# Shaping a nanobody against a bacterial HNH domain-containing protein

A glutamine stands on a helix of this bacterial HNH domain-containing protein, with acidic glutamates to either side and hydrophobic residues nearby. A nanobody was modelled against that surface and mutated in successive rounds. Every structure and binding outcome here was computed from predicted complexes, and none was measured.

Target sequence: MPTTAAQHCMLCQRQVELTFHHLIPRKMHRRAFFKKHYDKAQLQAGIMLCRLCHKTIHRFYDEMTLAKEYNSLALLLTSEKVQQHIEWAKKQR

Starting nanobody: QVQLQESGGGLVQAGGSLRLSCAASGTTISKLNMGWYRQAPGKQREWVAGILSSGIIYYADFVKGRFTISRDNAKNTVFLQMNSLKPEDTAVYYCNRLDSTPRGRDEPWGKGTQVTVSS

Modelled complex:
């Protein structure tokens, strides 16, 4: 089985260069709400995304919204904007 | 108008298999982004797998190749083939649209189908 270095983008599934996306963006880690409700492992959790997908979700949602409403792969996949983006991105090279 | 009905649950021994069905009416399932979810007693509902209208498939990490989501457009049905079942897979399983809410908790849910895995 391939390692994380050989994996596809966890949103569009293309085999392109990947970056790490903190599901709770790092800027939010120092906020009292996130310190109170999440342990260190949850705050450090992330998924590997290509640059296109990573930039796009930050364009769609500010970091507070990502941290509170879309802080897992499953939650990101519930977003109509993200789903439409995935369909388009899969066709790119 | 859209109605989704889960079926195929049951009692099986660890290591066994079950195939769940999510039959749709009032819509064409191939146009939807669909998912399977599960909820064990005392726990929050958690996402298991998803299939987009385009056919792109996603799984939660705990699945680890044991489950396969699929869709049969002629039958207007989404399936979850569950193999190598473990006692921790015991839960009520639900299907729903992936875009029901960002958290998947506030949309109407069906009755689900009970899966019980004995050791």
């Amino acid at each position: 089985m391939p390692t994380t270095a050989a994996q596809h983008c966890m949103l569009c599934q293309r085999q392109v260069e990947l970056t790490f996306h903190h599901l709770i963006p790092r800027k939010m880690h120092r906020r009292a709400f996130f310190k109170k409700h999440y342990d260190k492992a949850q705050l450090q959790a992330g998924i590997m995304l290509c640059r296109l997908c990573h930039k796009t979700i930050h364009r769609f949602y500010d970091e507070m919204t990502l941290a509170k409403e879309y802080n897992s792969l499953a939650l990101l996949l519930t977003s109509e904007k993200v789903q439409q983006h995935i369909e388009w991105a899969k066709k790119q090279r | 108008q859209v109605q989704l009905q889960e079926s195929g649950g049951g009692l099986v021994q660890a290591g066994g298999s079950l195939r769940l069905s999510c039959a749709a009416s009032g819509t064409t399932i191939s146009k939807l982004n669909m998912g399977w979810y599960r909820q064990a007693p005392g726990k929050q509902r958690e996402w298991v797998a998803g299939i987009l209208s385009s056919g792109i498939i996603y799984y939660a990490d705990f699945v680890k190749g044991r489950f396969t989501i699929s869709r049969d457009n002629a039958k207007n049905t989404v399936f979850l083939q569950m193999n190598s079942l473990k006692p921790e897979d015991t839960a009520v399983y639900y299907c729903n649209r992936l875009d029901s809410t960002p958290r998947g908790r506030d949309e109407p849910w069906g009755k689900g189908t009970q899966v019980t895995v004995s050791s």

Numbering runs sequentially along each chain, without an antibody numbering scheme. In the starting model, the nanobody's Asn33, in CDR1, hydrogen-bonded to that glutamine, target Gln83. Framework Trp47 lay against target Ala74 and Leu77, CDR2 reached from Leu11 and Gln13 to the helix bearing Ile86, Glu87 and Lys90, and CDR3 approached Tyr70 and Glu80. This design was the first running best. All mutations were in the nanobody.

Round 1. Changing isoleucine 56 to valine, leucine 98 to isoleucine and threonine 101 to leucine gave a design expected to be a much weaker binder. In CDR2, Ile56 had rested against target Gln13 and Lys90. In CDR3, Leu98 had grazed Leu77, Thr78 and Gln83, while Thr101 had no steady partner. The variant could not be placed confidently, so these modest changes went unexplained.

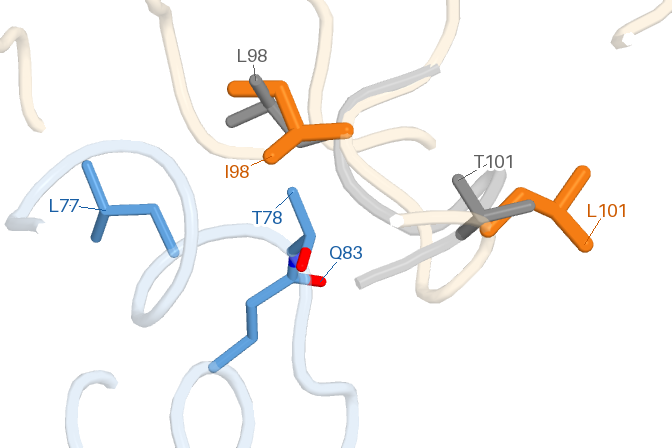
Leucine 98 to isoleucine and threonine 101 to leucine, overlaid on the earlier pose near target Leu77, Thr78 and Gln83, with old side chains gray, new ones orange and target residues blue. Throughout, dashed lines are the polar contacts of just the one model drawn; some don't hold up in repeat predictions, and the text doesn't count them.

Round 2. Tyrosine 58 to asparagine, with aspartate 99 to tyrosine, was predicted to make a far weaker binder. Tyr58, in CDR2, had hydrogen-bonded to the backbone of target Leu11 and packed against Leu11, Gln13 and Leu77. Asp99, in CDR3, had sat near the like-charged Glu80. No reliable pose emerged, and losing the ring may have outweighed any relief from repulsion.

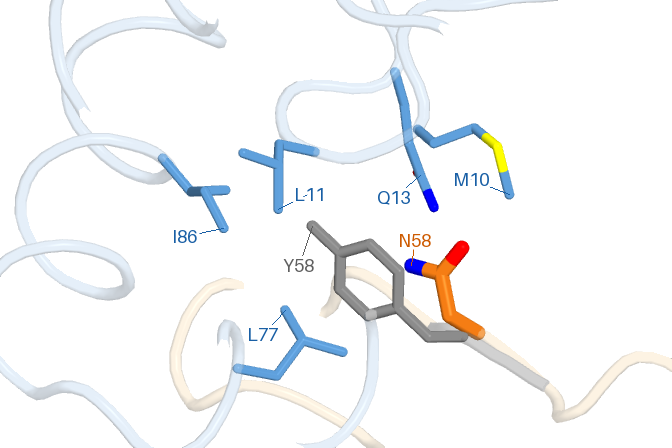
Tyrosine 58 to asparagine, overlaid on the earlier pose near target Leu11, Gln13 and Leu77.

Round 3. With isoleucine 56 changed to aspartate and tyrosine 58 to glutamate, a much weaker binder was expected. Its position on the target was uncertain. Carboxylates are costly to withdraw from water, and probably substituted poorly for side chains that had packed against target Leu11, Gln13, Leu77 and Lys90.

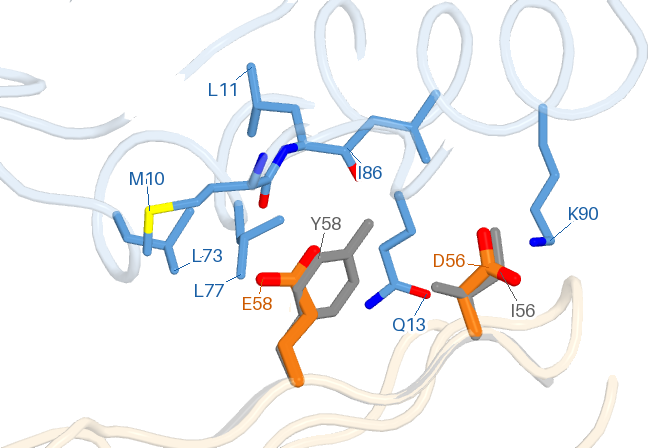
Isoleucine 56 to aspartate and tyrosine 58 to glutamate, overlaid on the earlier pose near target Leu11, Gln13, Leu77 and Lys90.

Round 4. Two CDR3 mutations, leucine 98 to valine and proline 102 to asparagine, yielded what was expected to be a far weaker binder. Pro102 had lain against target Tyr70, whereas Leu98 touched the target only lightly. Altered loop shape was a possible cause, but there was no dependable pose to inspect.

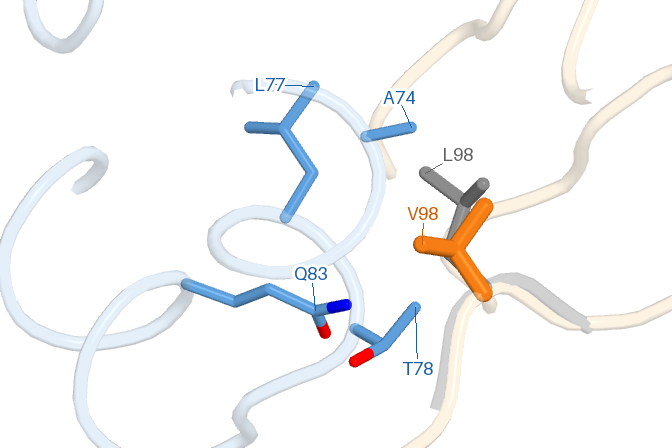
Leucine 98 to valine, overlaid on the earlier pose near target Ala74, Leu77, Thr78 and Gln83.

Round 5. Serine 54 went to tyrosine and arginine 103 to glutamate, and the prediction was a much weaker binder. Ser54, in CDR2, had hydrogen-bonded to target Glu87, and Arg103, in CDR3, had brushed Glu69. The variant found no convincing placement. A rigid ring might have fitted badly, or the new negative charge might have repelled Glu69.

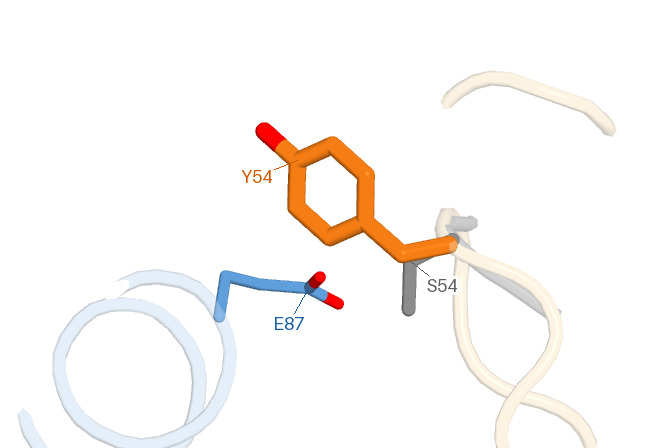
Serine 54 to tyrosine, overlaid on the earlier pose beside target Glu87.

Round 6. Leucine 52 to arginine, isoleucine 57 to arginine and leucine 98 to histidine together made an expected weaker binder. Within CDR2, Leu52 had packed against target Ile86, and the backbone of Ile57 had hydrogen-bonded to Gln13. The new pose was unresolved, though exchanging three hydrophobic side chains for polar ones plausibly disturbed packing.

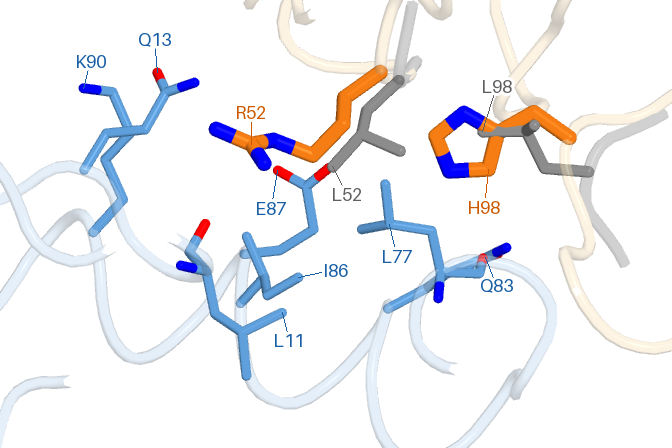
Leucine 52 to arginine and leucine 98 to histidine, overlaid on the earlier pose near target Leu77, Gln83 and Ile86.

Round 7. The variant carrying leucine 52 to serine and leucine 98 to arginine was expected to be a far weaker binder. It too lacked a trustworthy pose. Serine offered little surface to target Ile86, and arginine may have been awkward beside Leu77.

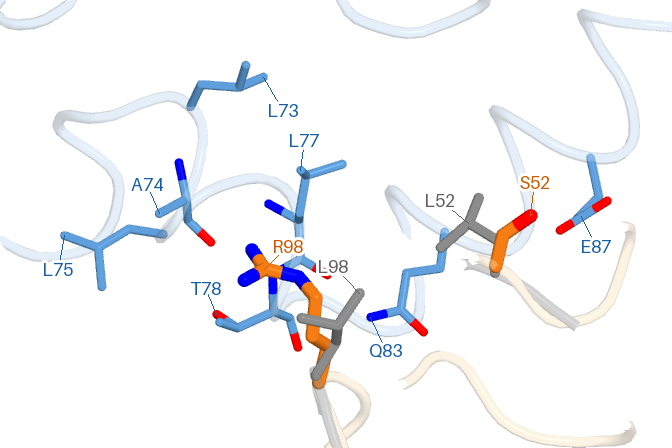
Leucine 52 to serine and leucine 98 to arginine, overlaid on the earlier pose near target Leu77, Thr78 and Gln83.

Round 8. Isoleucine 56 to valine, now paired with leucine 98 to phenylalanine, gave a much weaker predicted binder, with no secure placement. Hydrophobic character alone seemed insufficient. Valine, shared with round 1, might have reached target Gln13 and Lys90 less well, but position 98 had changed both times.

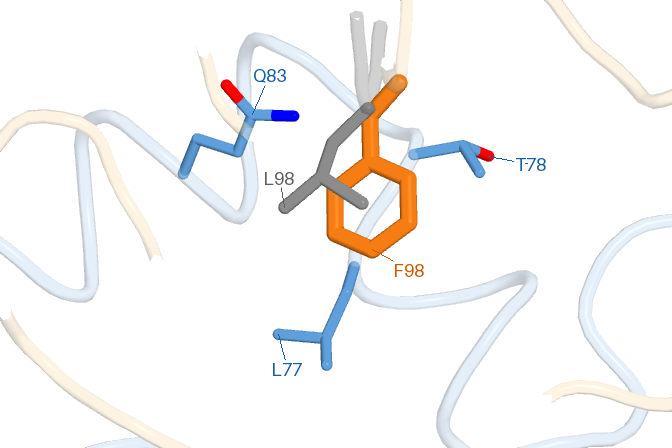
Leucine 98 to phenylalanine, shown with target Leu77, Thr78 and Gln83.

Round 9. After mutation of tyrosine 58 to glutamine and aspartate 99 to serine, the nanobody was expected to be a far weaker binder. No pose was well supported. Like asparagine and glutamate, glutamine probably could not supply the ring's broad packing around target Leu11 and Leu77. The starting design remained the running best.

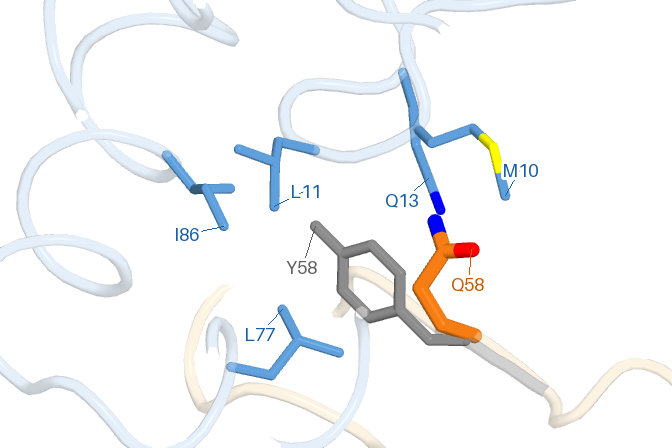
Tyrosine 58 to glutamine, overlaid on the earlier pose near target Leu11, Gln13 and Leu77.

Round 10. Changing asparagine 33 to serine and serine 100 to arginine gave a design expected to be a much stronger binder. Ser33 kept the hydrogen bond to target Gln83 without asparagine's packing. In CDR3, Arg100 grazed Thr78 where serine had no steady contact, while Ile56 left Gln13. These contacts hardly explained so large a gain, although a smaller residue at 33 or added positive charge near an acidic surface might have helped. Both mutations entered the running best.

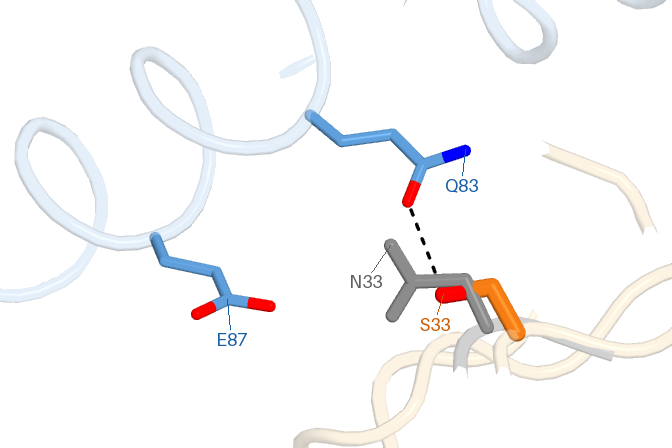
Asparagine 33 to serine, shown with target Gln83 and Glu87.

Round 11. Serine 54 to lysine, with proline 102 to serine, was predicted to make a stronger binder. Lys54 retained the packing against target Glu87 and added a backbone hydrogen bond to it, despite nearing the like-charged Lys91. Ser102 brushed Thr78, whereas proline had by then no steady contact. The nanobody's Ile56 gained packing on Glu87, and Tyr58 on Ile86, suggesting a closer CDR2 fit. Both mutations were carried forward.

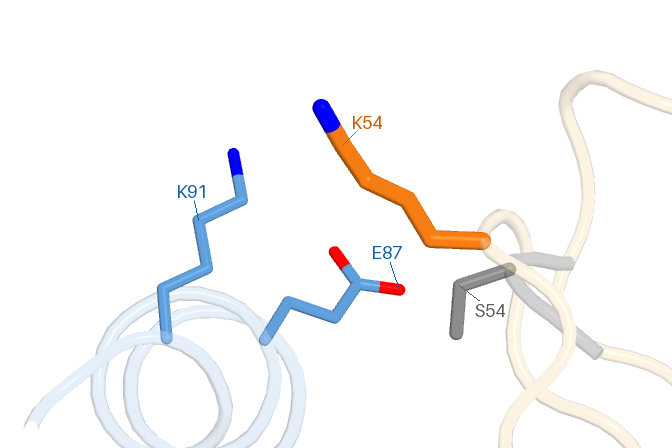
Serine 54 to lysine, shown with target Glu87 and Lys91.

Round 12. With serine 33 changed to histidine and aspartate 99 to glycine, a far weaker binder was expected. His33 leaned on target Gln83 without serine's hydrogen bond. Gly99 escaped the repulsion from Glu80 but also lost the packing there, only skimming Thr78. The nanobody's Leu52 left Gln83 and Tyr58 left Ile86, losses that a new backbone hydrogen bond from Leu98 to Gln83 apparently did not offset.

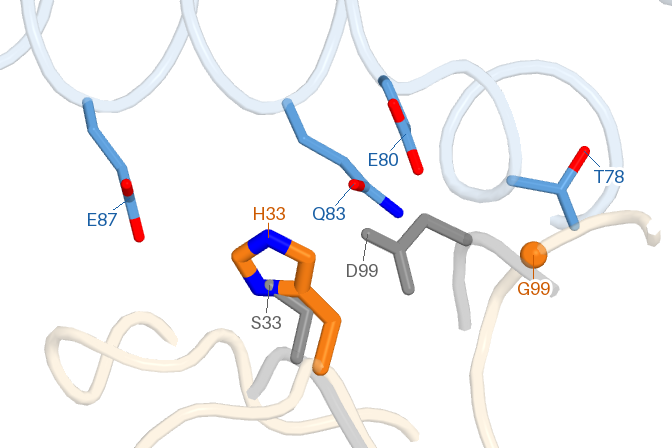
Serine 33 to histidine and aspartate 99 to glycine, shown with target Thr78, Glu80, Gln83 and Glu87.

Round 13. Serine 33 to tyrosine and threonine 101 to serine yielded an expected weaker binder. Tyr33 packed against target Gln83 and Glu87, and hydrogen-bonded to Glu87 instead of Gln83. Ser101 lost threonine's light touch on Thr78. The nanobody's Leu52 also parted from Gln83, and Asp99 stopped packing on Glu80, so the ring may have displaced its neighbours.

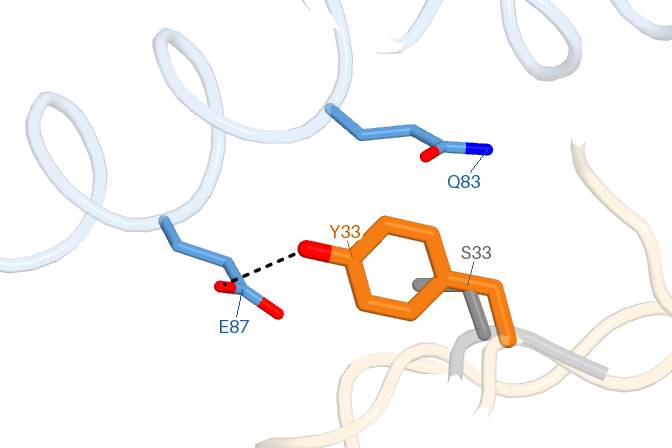
Serine 33 to tyrosine, shown with target Gln83 and Glu87.

Round 14. Leucine 52 went to isoleucine and leucine 98 to asparagine, and the prediction was a much weaker binder. Ile52 kept the packing on target Gln83 but lost Ile86. Asn98, like leucine, merely skimmed the Leu77 region. The nanobody's Lys54 lost its backbone hydrogen bond to Glu87 and moved away from Lys91, and Ile56 left Glu87, suggesting that CDR2 had loosened.

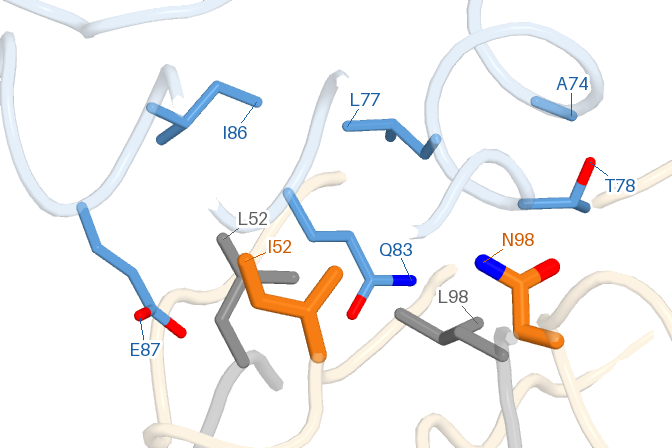
Leucine 52 to isoleucine and leucine 98 to asparagine, shown with target Leu77, Gln83, Ile86 and Glu87.

Round 15. The variant carrying serine 33 to lysine and leucine 52 to tyrosine was expected to be a weaker binder. It adopted a different pose. Lys33 abandoned target Gln83 for Thr78, while Tyr52 left Gln83 and Ile86 to pack on Ala74, Leu77 and Thr78 and hydrogen-bond to the Ala74 backbone. The larger side chains perhaps could not fit the original arrangement.

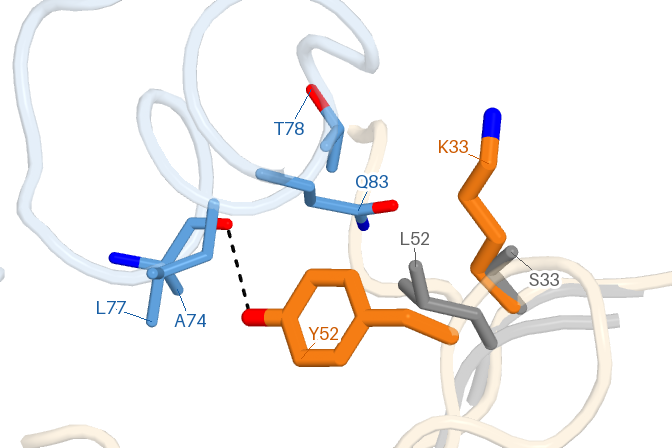
Serine 33 to lysine and leucine 52 to tyrosine, with the old binder overlaid on the new pose near target Ala74, Leu77, Thr78 and Gln83.

Round 16. Serine 53 to arginine, lysine 54 to serine and aspartate 99 to threonine together gave a stronger predicted binder. In CDR2, Arg53 exchanged serine's hydrogen bonds to target Glu87 for a salt bridge with Glu80. The restored Ser54 hydrogen-bonded to and packed on Glu87, with no repulsion from Lys91. Thr99 kept the Glu80 packing without the charge conflict and hydrogen-bonded to Gln83. The nanobody's Leu98 settled against Leu77, although Tyr58 left Ile86. Better charge matching was a likely contributor, and all three mutations were kept.

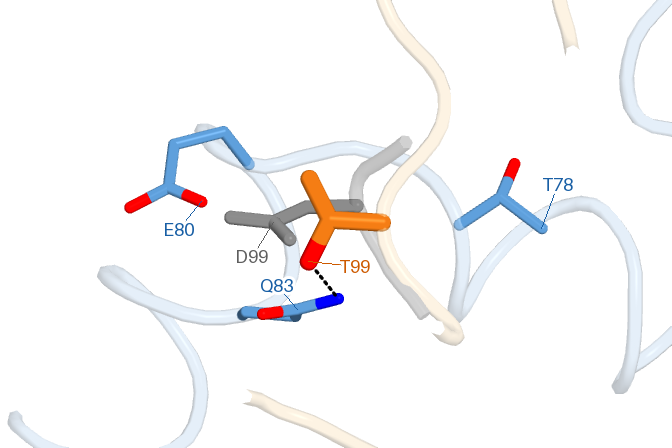
Aspartate 99 to threonine, shown with target Thr78, Glu80 and Gln83.

The round 16 design was the best overall, with a confidently modelled interface, and was expected to be a far stronger binder than the start. It differed from the start by Ser33, Arg53, Thr99, Arg100 and Ser102. In this model, Arg100 formed a salt bridge with target Glu69, packed on Tyr70 and Thr78, and made a backbone-to-backbone hydrogen bond with Thr78.

Final nanobody: QVQLQESGGGLVQAGGSLRLSCAASGTTISKLSMGWYRQAPGKQREWVAGILRSGIIYYADFVKGRFTISRDNAKNTVFLQMNSLKPEDTAVYYCNRLTRTSRGRDEPWGKGTQVTVSS

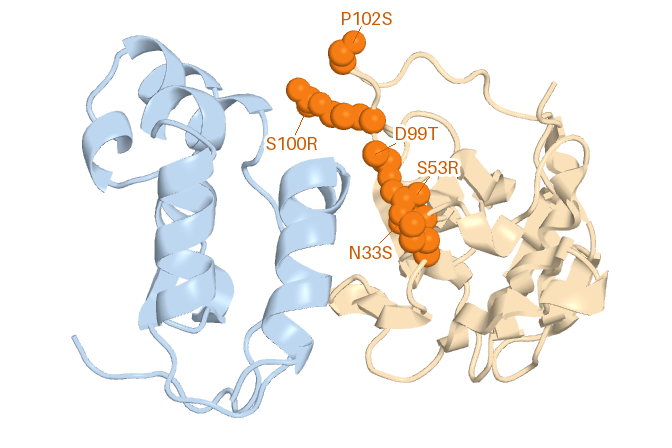
The final complex, with the target pale blue, the nanobody pale orange and side chains differing from the start as orange spheres.

No mutation was tested alone, so the preferences of individual positions remained inferences. The predictions favored small hydroxyl-bearing nanobody residues along the target's polar helix: Ser33 and Thr99 at Gln83, and Ser54 at Glu87, where lysine was also accommodated. They favored arginines at 53 and 100 to meet target Glu80 and Glu69. The nanobody's packing rested on aromatic Trp47 and Tyr58 around target Leu77 and Leu11, and on aliphatic Leu52, Ile56 and Leu98, with the Ile57 backbone bonding to target Gln13. The predictions argued against bulky residues at 33, negative charge facing Glu80, loss of the Tyr58 ring, and even conservative replacements at 52, 56 or 98.